Recognition of a Leyella stercorea acyltransferase by a designed nanobody

The starting design is a nanobody (VHH) of 119 residues that lies across a surface of strands and loops on its target, an acyltransferase from Leyella stercorea. All structures and binding outcomes described here are computed predictions rather than measurements. Residues are numbered sequentially along each chain, not by an antibody convention.

Target sequence: MKNKIRKWLMNDIASLEIMPSKIRIAILNKCGADIKASRILPKCYFAGTRLIIGKNTTINFFNKFDSEFASISIGENVGIGMNNLFLTTSHKMGRQNKRAGETLHAPIVIEDNCWLGSNIVVCPGVTIKRGCVVASGSVVTEDCCSNGFYAGVPAKLKRIIE

Starting nanobody sequence: EVQLLESGGGLVQPGGSLRLSCAASGRIADALILAWFRQAPGKERELVSEINRKGNTFYADSVKGRFTISRDNSKNTLYLQMNSLKPEDTAVYYCNALLRKDSRLKLYWGQGTLVTVSS

Computed backbone of the complex, before any changes:
């Protein structure tokens, strides 16, 4: 399948408001994703097919997955709010004549049972371990330890959830 | 639980080749993602290559065309063939696997194998 047609199917067909979630997931899997029985709401953007989602996970509207080069893996029983950005591509800081230097890629892993709010940025290479809660508006630049409540820019551990 | 053990590192001259192996105690056929990372002294760990269950591969720009990731499910082993090695490839190389074990998605790391590229 040519890359142009794949991106069209994922972003212009599967993402339609009227598309039932079950059919949306089937289209994404046909394009190369690995998504189990879960729920994905309309109007998400998929830069590529390196996307793994476990069962009983809900992904709300307007989430953006930078999944072309490095993988984004989301576990089971994960709740993801609206309009989050999952980045797997960045640049090394370059010299003063061009700050966006050498391109780098690093995967994202969100383990089981996590709850991410809305308007969160997850940076390349981050693992959010089992059972974390990440507050809306956070920028996650480092790994999150199991059962942590994280918030802020950059996101910091606020407490351990019992 | 799942253990990953890297081997095949060593000292090699620029332009040389090495083949890294990663033996797993769990079934790599069940892995969602198998990957190689590396960490040079004083630097952050970086993704070198990955391969998913469907056989799709990714290579970092710095190694594309020189390194090849592969796996042999019958031998339960992940490989990294490294050709045309440069001093910049000097690092500890780590095997990494994303598996669902006992209904839990988990990321497993090996202990690493040192590759030194030097005259």
């Amino acid at each position: 399948m040519k890359n142009k047609i794949r991106k069209w199917l994922m972003n212009d067909i599967a993402s339609l408001e009227i598309m039932p979630s079950k059919i949306r997931i089937a289209i994404l899997n046909k394009c190369g994703a690995d998504i189990k029985a879960s729920r994905i709401l309309p109007k998400c953007y998929f830069a590529g097919t390196r996307l793994i989602i476990g069962k009983n996970t809900t992904i709300n509207f307007f989430n953006k997955f930078d999944s072309e080069f490095a993988s984004i893996s989301i576990g089971e029983n994960v709740g993801i709010g609206m309009n989050n950005l999952f980045l797997t591509t960045s640049h090394k800081m370059g010299r003063q004549n061009k700050r966006a230097g050498e391109t780098l890629h690093a995967p994202i892993v969100i383990e089981d049972n996590c709850w991410l709010g809305s308007n969160i940025v997850v940076c390349p290479g981050v693992t959010i371990k089992r059972g974390c809660v990440v507050a809306s508006g956070s920028v996650v630049t480092e790994d999150c330890c199991s059962n942590g409540f994280y918030a802020g820019v950059p996101a910091k551990l606020k407490r351990i959830i019992e | 639980e799942v253990q990953l053990l890297e081997s095949g590192g060593g000292l090699v001259q620029p332009g040389g080749s090495l083949r890294l192996s990663c033996a797993a105690s769990g079934r790599i056929a069940d892995a969602l993602i198998l990957a190689w990372f590396r960490q040079a002294p004083g630097k952050e760990r970086e993704l070198v290559s990955e391969i998913n269950r469907k056989g799709n591969t990714f290579y970092a720009d710095s190694v594309k065309g020189r390194f090849t990731i592969s796996r042999d499910n019958s031998k339960n082993t992940l490989y990294l063939q490294m050709n045309s090695l440069k001093p910049e490839d000097t690092a500890v190389y780590y095997c990494n696997a994303l598996l669902r074990k006992d209904s839990r998605l988990k990321l497993y790391w090996g202990q690493g194998t040192l590759v030194t590229v030097s005259s």

The nanobody uses all three complementarity-determining regions (CDRs) and part of its framework. Leu32 and Ile33 of CDR1 rest against target Ile52, while framework residues Phe37 and Leu47 cover target Pro107. In CDR2, Glu50 hydrogen-bonds to target Ser71, Lys54 to the backbone of target Ala33, and the backbone of Thr57 to target Arg50. Arg53 of the same loop forms a salt bridge with target Asp34, close to the positive charge of target Lys36, and Phe58 lies against target Phe69 and His105.

From CDR3, Arg100 forms salt bridges with target Glu76 and Asp112, and the backbone of Leu105 hydrogen-bonds to the same aspartate. Nanobody Leu107 contacts target Val109, and nanobody Arg104 sits against target Arg130 despite their like charges. Each trial is compared with the parent sequence, meaning the best design up to that point.

Trial 1. Leu99Met, in CDR3, makes the modelled interaction much weaker. Leu99 has no persistent contact with the target, yet with methionine the nanobody can no longer be placed with confidence. The contacts do not explain the loss, although the branched leucine may help to shape the loop in a way that the more flexible methionine cannot. The mutation is not kept.

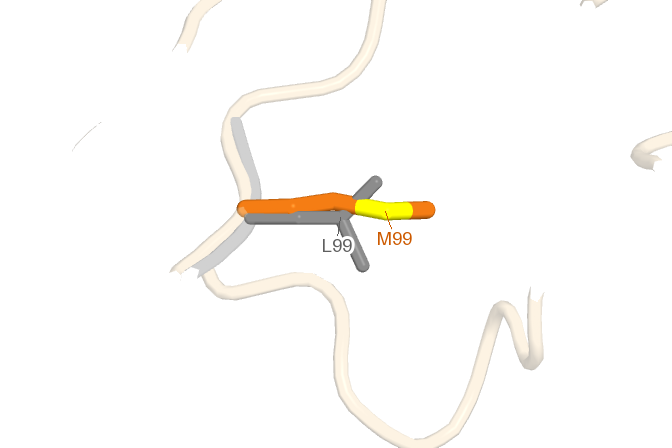
Leu99Met, with the old side chain in gray and the new one in orange; target residues, blue in the close-ups, are too distant to appear here. The close-ups each come from a single predicted structure, whose polar contacts are dashed; some don't hold up in repeat predictions, and the text doesn't count them.

Trial 2. With Arg100Thr, also in CDR3, the modelled interaction weakens sharply. The arginine lies along target Glu76 and pairs its positive charge with both that residue and Asp112, whereas the threonine variant has no reliable binding position. A short, neutral side chain probably cannot reach across to these carboxylates. Arg100 is retained.

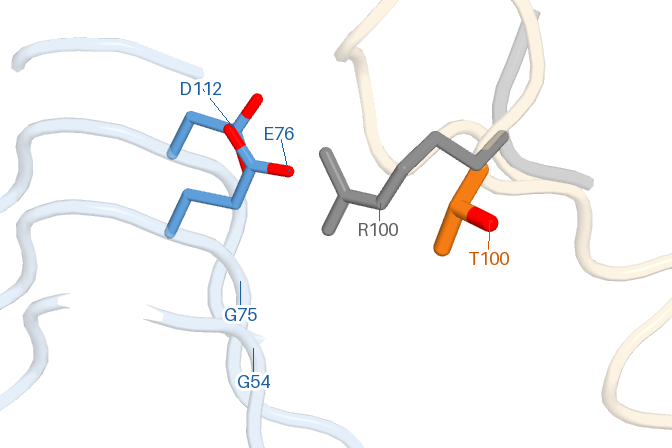
Arg100Thr, shown with target Gly54, Gly75, Glu76 and Asp112.

Trial 3. Phe58Pro in CDR2 and Arg104Glu in CDR3 together leave the modelled interaction essentially unchanged. Glu104 stays against target Arg130 and turns a like-charge pairing into a salt bridge. Pro58 contacts target Arg50 in place of Phe69 and His105. Elsewhere, nanobody Thr57 loses its backbone hydrogen bond to target Arg50, and nanobody Leu107 leaves target Val109. Gains and losses may cancel, but the effects of the two mutations cannot be separated, and neither is carried forward.

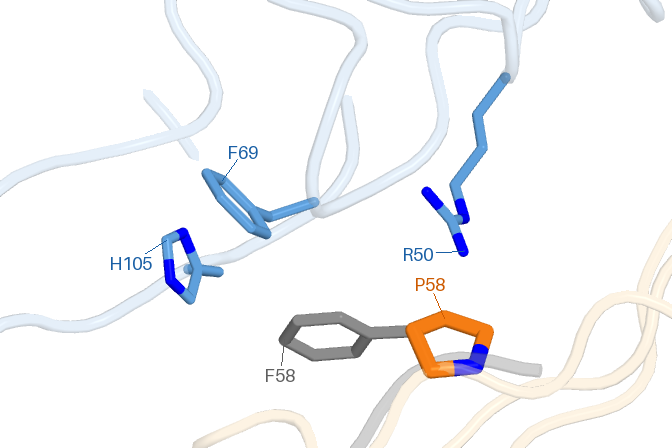
Phe58Pro, shown with target Arg50, Phe69 and His105.

Trial 4. The CDR1 mutation Ile33Leu gives a much weaker modelled interaction. Ile33 makes a hydrophobic contact with Ile52 on a target strand, and with leucine no well-defined complex emerges. Since the two side chains are isomers of similar hydrophobicity, shape is the likely cause: leucine branches one carbon farther from the backbone and may put bulk where there is little room. The parent sequence stands.

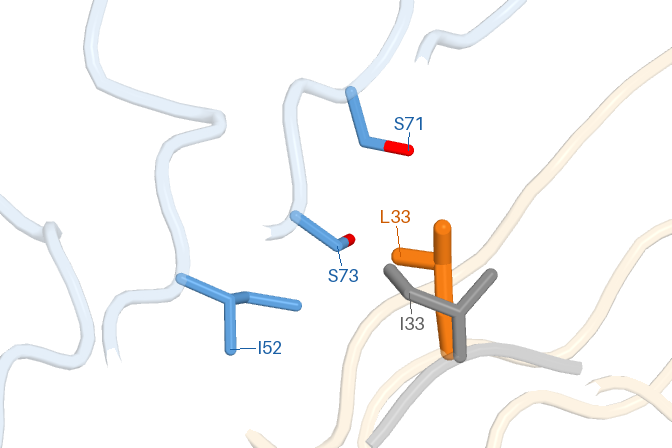
Ile33Leu beside target Ile52, Ser71 and Ser73.

Trial 5. Glu50Gln, in CDR2, greatly weakens the modelled interaction. The glutamate hydrogen-bonds to Ser71 in a target loop, while the placement of the glutamine variant is uncertain. Glutamine has nearly the same size and can also form hydrogen bonds, which suggests that the carboxylate itself matters. It is the stronger acceptor, and its charge complements nearby target Arg50. Glu50 stays.

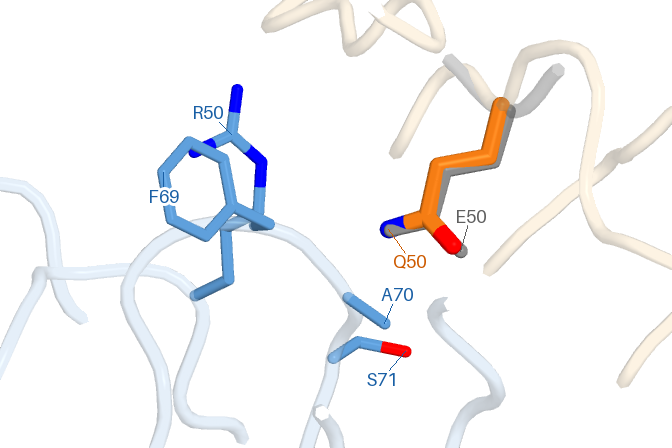
Glu50Gln among target Arg50, Phe69, Ala70 and Ser71.

Trial 6. When CDR3 carries Arg100Tyr, the modelled interaction becomes far weaker. The mutation removes the charge that pairs with target Glu76 and Asp112, and no dependable arrangement of the two proteins is found. Tyrosine is long and can donate a hydrogen bond, but in this parent sequence that apparently does not make up for the salt bridges. The mutation is set aside.

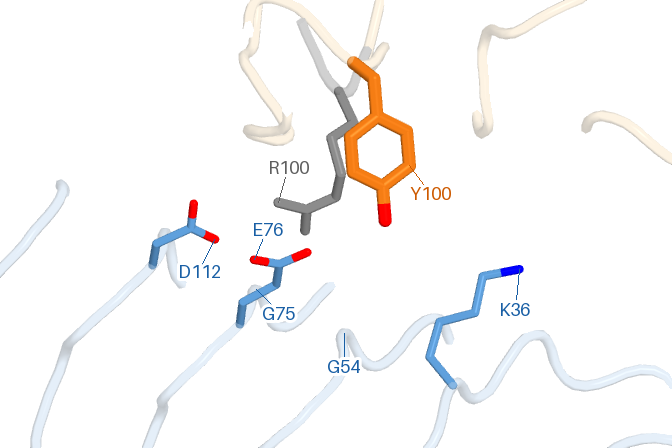
Arg100Tyr, overlaid on the pose of the parent sequence, with target Lys36, Gly54, Gly75, Glu76 and Asp112.

Trial 7. Combining Arg100Gly and Leu107Ile in CDR3 produces a large drop in the strength of the modelled interaction. In the parent sequence, Arg100 engages target Glu76 and Asp112, and Leu107 rests on target Val109; the variant is too poorly located for contacts to be assigned. Glycine removes the charged side chain and loosens the backbone, which could be enough given trials 2 and 6. The share due to the differently branched isoleucine is unknown. Both mutations are dropped.

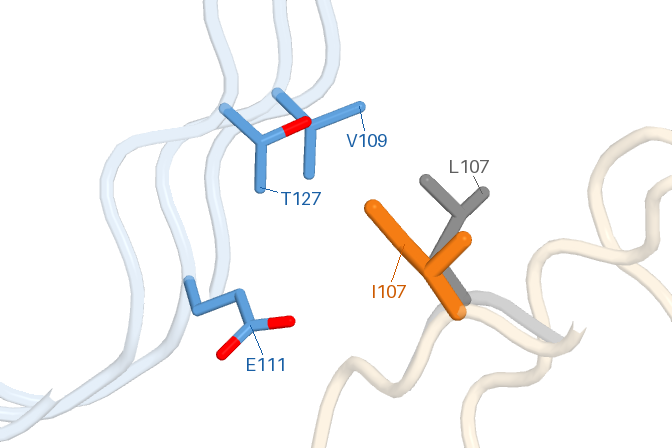
Leu107Ile, shown with target Val109, Glu111 and Thr127.

Trial 8. Thr57Val, in CDR2, makes the modelled interaction much stronger. Both residues hydrogen-bond to target Arg50 through the backbone, so the contacts do not account for the gain. Valine keeps the branched shape of threonine but has a methyl group in place of the hydroxyl, and it may stabilize the local conformation that presents CDR2 to the target. Val57 becomes part of the parent sequence.

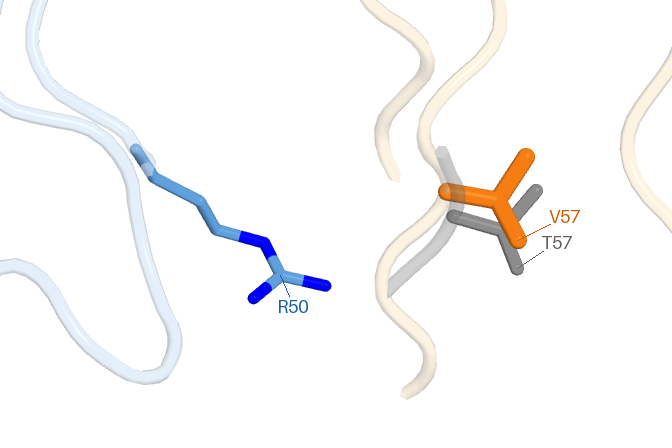
Thr57Val beside target Arg50.

Trial 9. The neighbouring CDR2 mutation Asn56Ser strengthens the modelled interaction. The asparagine only grazes target Gly32, whereas the serine forms a hydrogen bond with target Arg50. The smaller polar residue seems better placed to meet the arginine, exchanging a marginal contact for a directional one. Ser56 is carried forward with Val57.

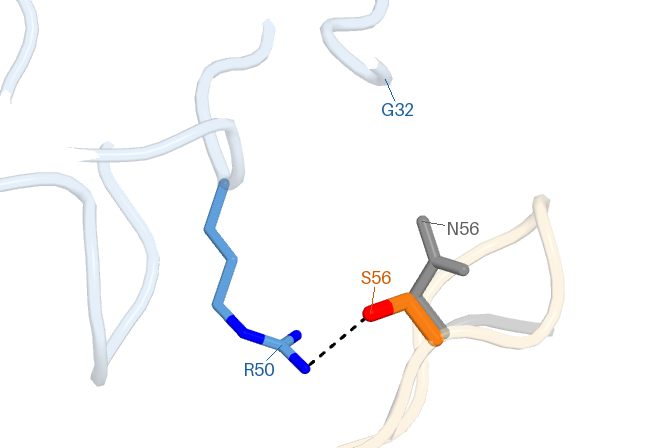
Asn56Ser, shown with target Gly32 and Arg50.

Trial 10. With Phe58Asp in CDR2, the modelled interaction is much weaker. The phenyl ring that lies against target Phe69 and His105 is gone, and the variant settles into no clear binding mode. Although target Arg50 is near, a carboxylate here may be costly to strip of water beside the target's rings, and it may also repel the nanobody's own Glu50. The parent sequence is unchanged.

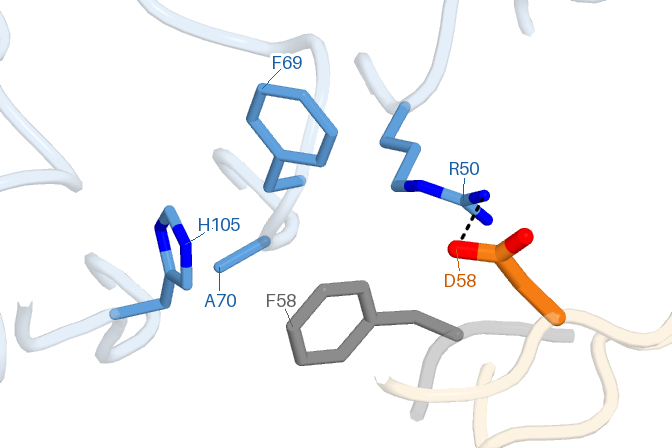
Phe58Asp among target Arg50, Phe69, Ala70 and His105.

Trial 11. Asn52Tyr in CDR2 and Leu98Tyr in CDR3 together weaken the modelled interaction severely. Asn52 makes only glancing contact with target Arg50, as does Leu98 with target Ser73 and Val109. With the tyrosines, the nanobody cannot be positioned reliably. Light contact need not mean spare room, and one or both rings may crowd the interface, though the trial cannot show which. Neither is kept.

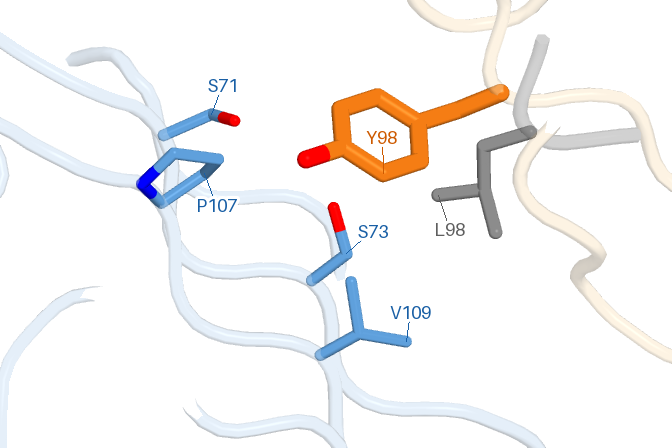
Leu98Tyr, shown with target Ser71, Ser73, Pro107 and Val109.

Trial 12. Pairing Phe58Ala in CDR2 with Arg100Tyr in CDR3 leaves the modelled interaction about as strong as before. Ala58 contacts target Arg50 instead of Phe69 and His105. Tyr100 still lies along target Glu76 and offers a hydrogen bond to Asp112 in place of the salt bridges. The contrast with trial 6 shows that a charge at position 100 is not indispensable in every setting. Val57, Ser56 or Ala58 may support the complex well enough to accommodate the tyrosine. With no net gain, the pair is not adopted.

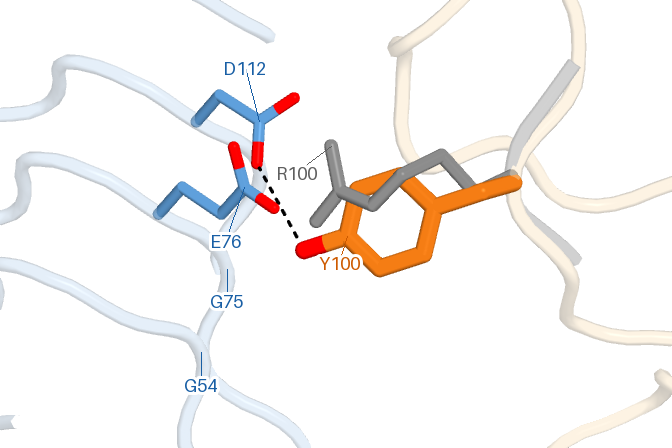
Arg100Tyr beside target Gly54, Gly75, Glu76 and Asp112.

Trial 13. Ile33Val in CDR1, together with Phe58Ala in CDR2, yields a stronger modelled interaction. Where Ile33 sits firmly against target Ile52, valine only brushes Ile52, Ser71 and Ser73. Ala58 again gives up target Phe69 and His105 for Arg50. Meanwhile, nanobody Leu47 comes to rest on target His105, and nanobody Glu50 closes against target Ala70 and Ser71. Trimming the side chains plausibly lets their neighbours sit closer, although neither mutation can be credited alone. The result also suggests that the trouble in trial 10 lies more with the aspartate than with the missing ring. Both mutations enter the parent sequence.

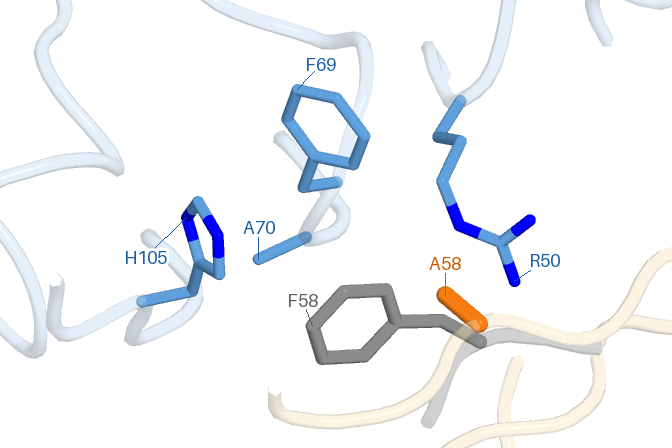
Phe58Ala among target Arg50, Phe69, Ala70 and His105.

Trial 14. Ala58Leu, in CDR2, makes the modelled interaction weaker. Leucine keeps the contact with target Arg50 and extends to Phe69, and nanobody Lys54 gains a contact with target Asp34. However, nanobody Leu47 parts from target His105, and Glu50 loses its close fit against target Ala70 and Ser71. These are the contacts gained in trial 13, which supports the idea that bulk at position 58 holds the surrounding surfaces apart. Ala58 is retained.

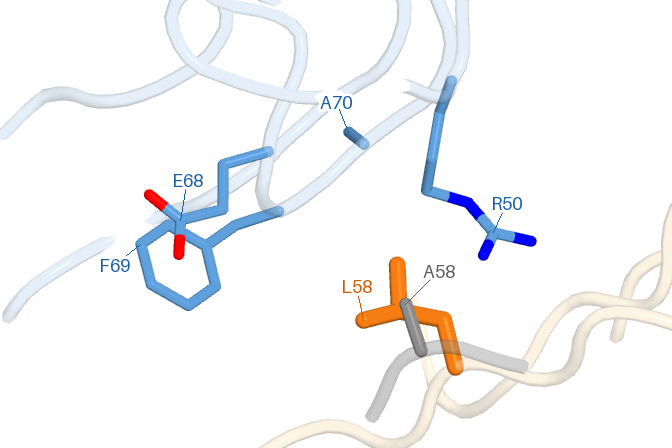
Ala58Leu, shown with target Arg50, Glu68, Phe69 and Ala70.

Trial 15. After Arg53Tyr in CDR2, the modelled interaction is far weaker. The tyrosine touches target Asp34 and hydrogen-bonds to it, replacing the salt bridge and removing the like charge near target Lys36. Nanobody Glu46 gains a contact with target Leu104, and the Val57 backbone gains a hydrogen bond to target Arg50. In exchange, nanobody Glu50 no longer lies against that arginine, and Lys54 loses both its hydrogen bond to the backbone of target Asn29 and its contact with target Gly32. The salt bridge appears to be worth more than relief of the repulsion, perhaps because it helps to position CDR2. Arg53 stays.

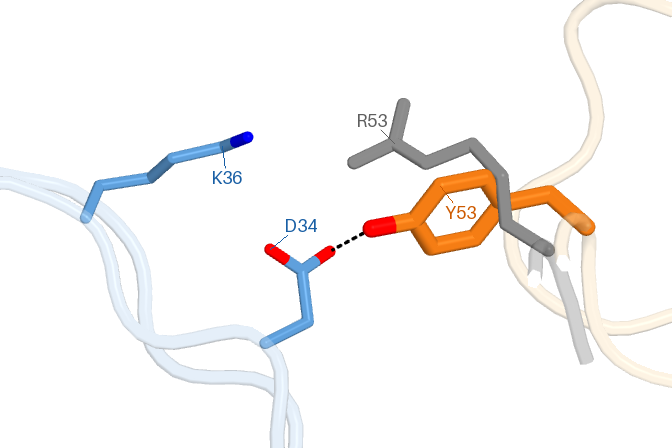
Arg53Tyr beside target Asp34 and Lys36.

The best design overall comes from trial 13 and carries Ile33Val, Asn56Ser, Thr57Val and Phe58Ala. Its modelled interaction is much stronger than that of the starting design, and its interface is predicted with confidence.

Final nanobody sequence: EVQLLESGGGLVQPGGSLRLSCAASGRIADALVLAWFRQAPGKERELVSEINRKGSVAYADSVKGRFTISRDNSKNTLYLQMNSLKPEDTAVYYCNALLRKDSRLKLYWGQGTLVTVSS

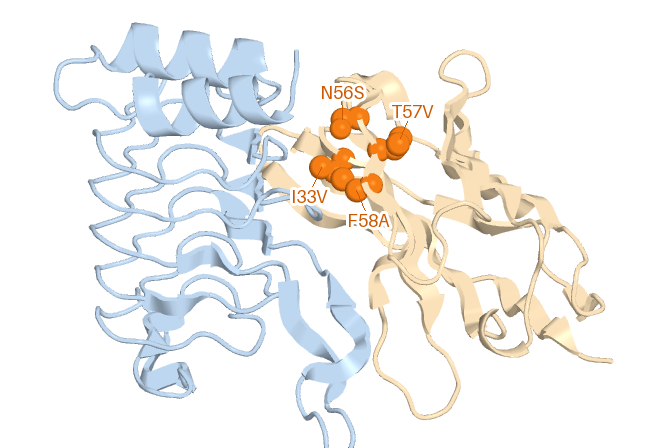
The whole final complex, with the target in pale blue, the nanobody in pale orange and the side chains that differ from the starting design as orange spheres.

For this target, the predictions favour a binder that matches the charged residues and fits closely between them. Much of the interface centres on target Arg50, which forms a salt bridge with nanobody Glu50, hydrogen-bonds to Ser56 and touches Ala58. The preferred CDR2 therefore has a carboxylate at position 50, which also engages target Ser71, a small polar residue at 56 and a small nonpolar one at 58. Valine is favoured over threonine at 57, for reasons the contacts do not reveal.

The target's acidic sites are best served by arginine, at nanobody position 53 for Asp34 and at position 100 for Glu76 and Asp112. Tyrosine at 100 is tolerated only in the variant that also carries Ser56, Val57 and Ala58. Nonpolar support comes from nanobody Leu32 on target Ile52, Phe37 on Pro107, Leu47 on His105, and Leu98 and Leu107 on Val109. Position 33 suits a residue that branches close to the backbone, valine or isoleucine.

The predictions disfavour aspartate or added bulk at nanobody position 58, a short side chain at 100, tyrosine at 53, and tyrosines at 52 and 98 together. They also argue against assuming that a conservative mutation is harmless, since Ile33Leu, Glu50Gln and Leu99Met each greatly weaken the modelled interaction of the starting design.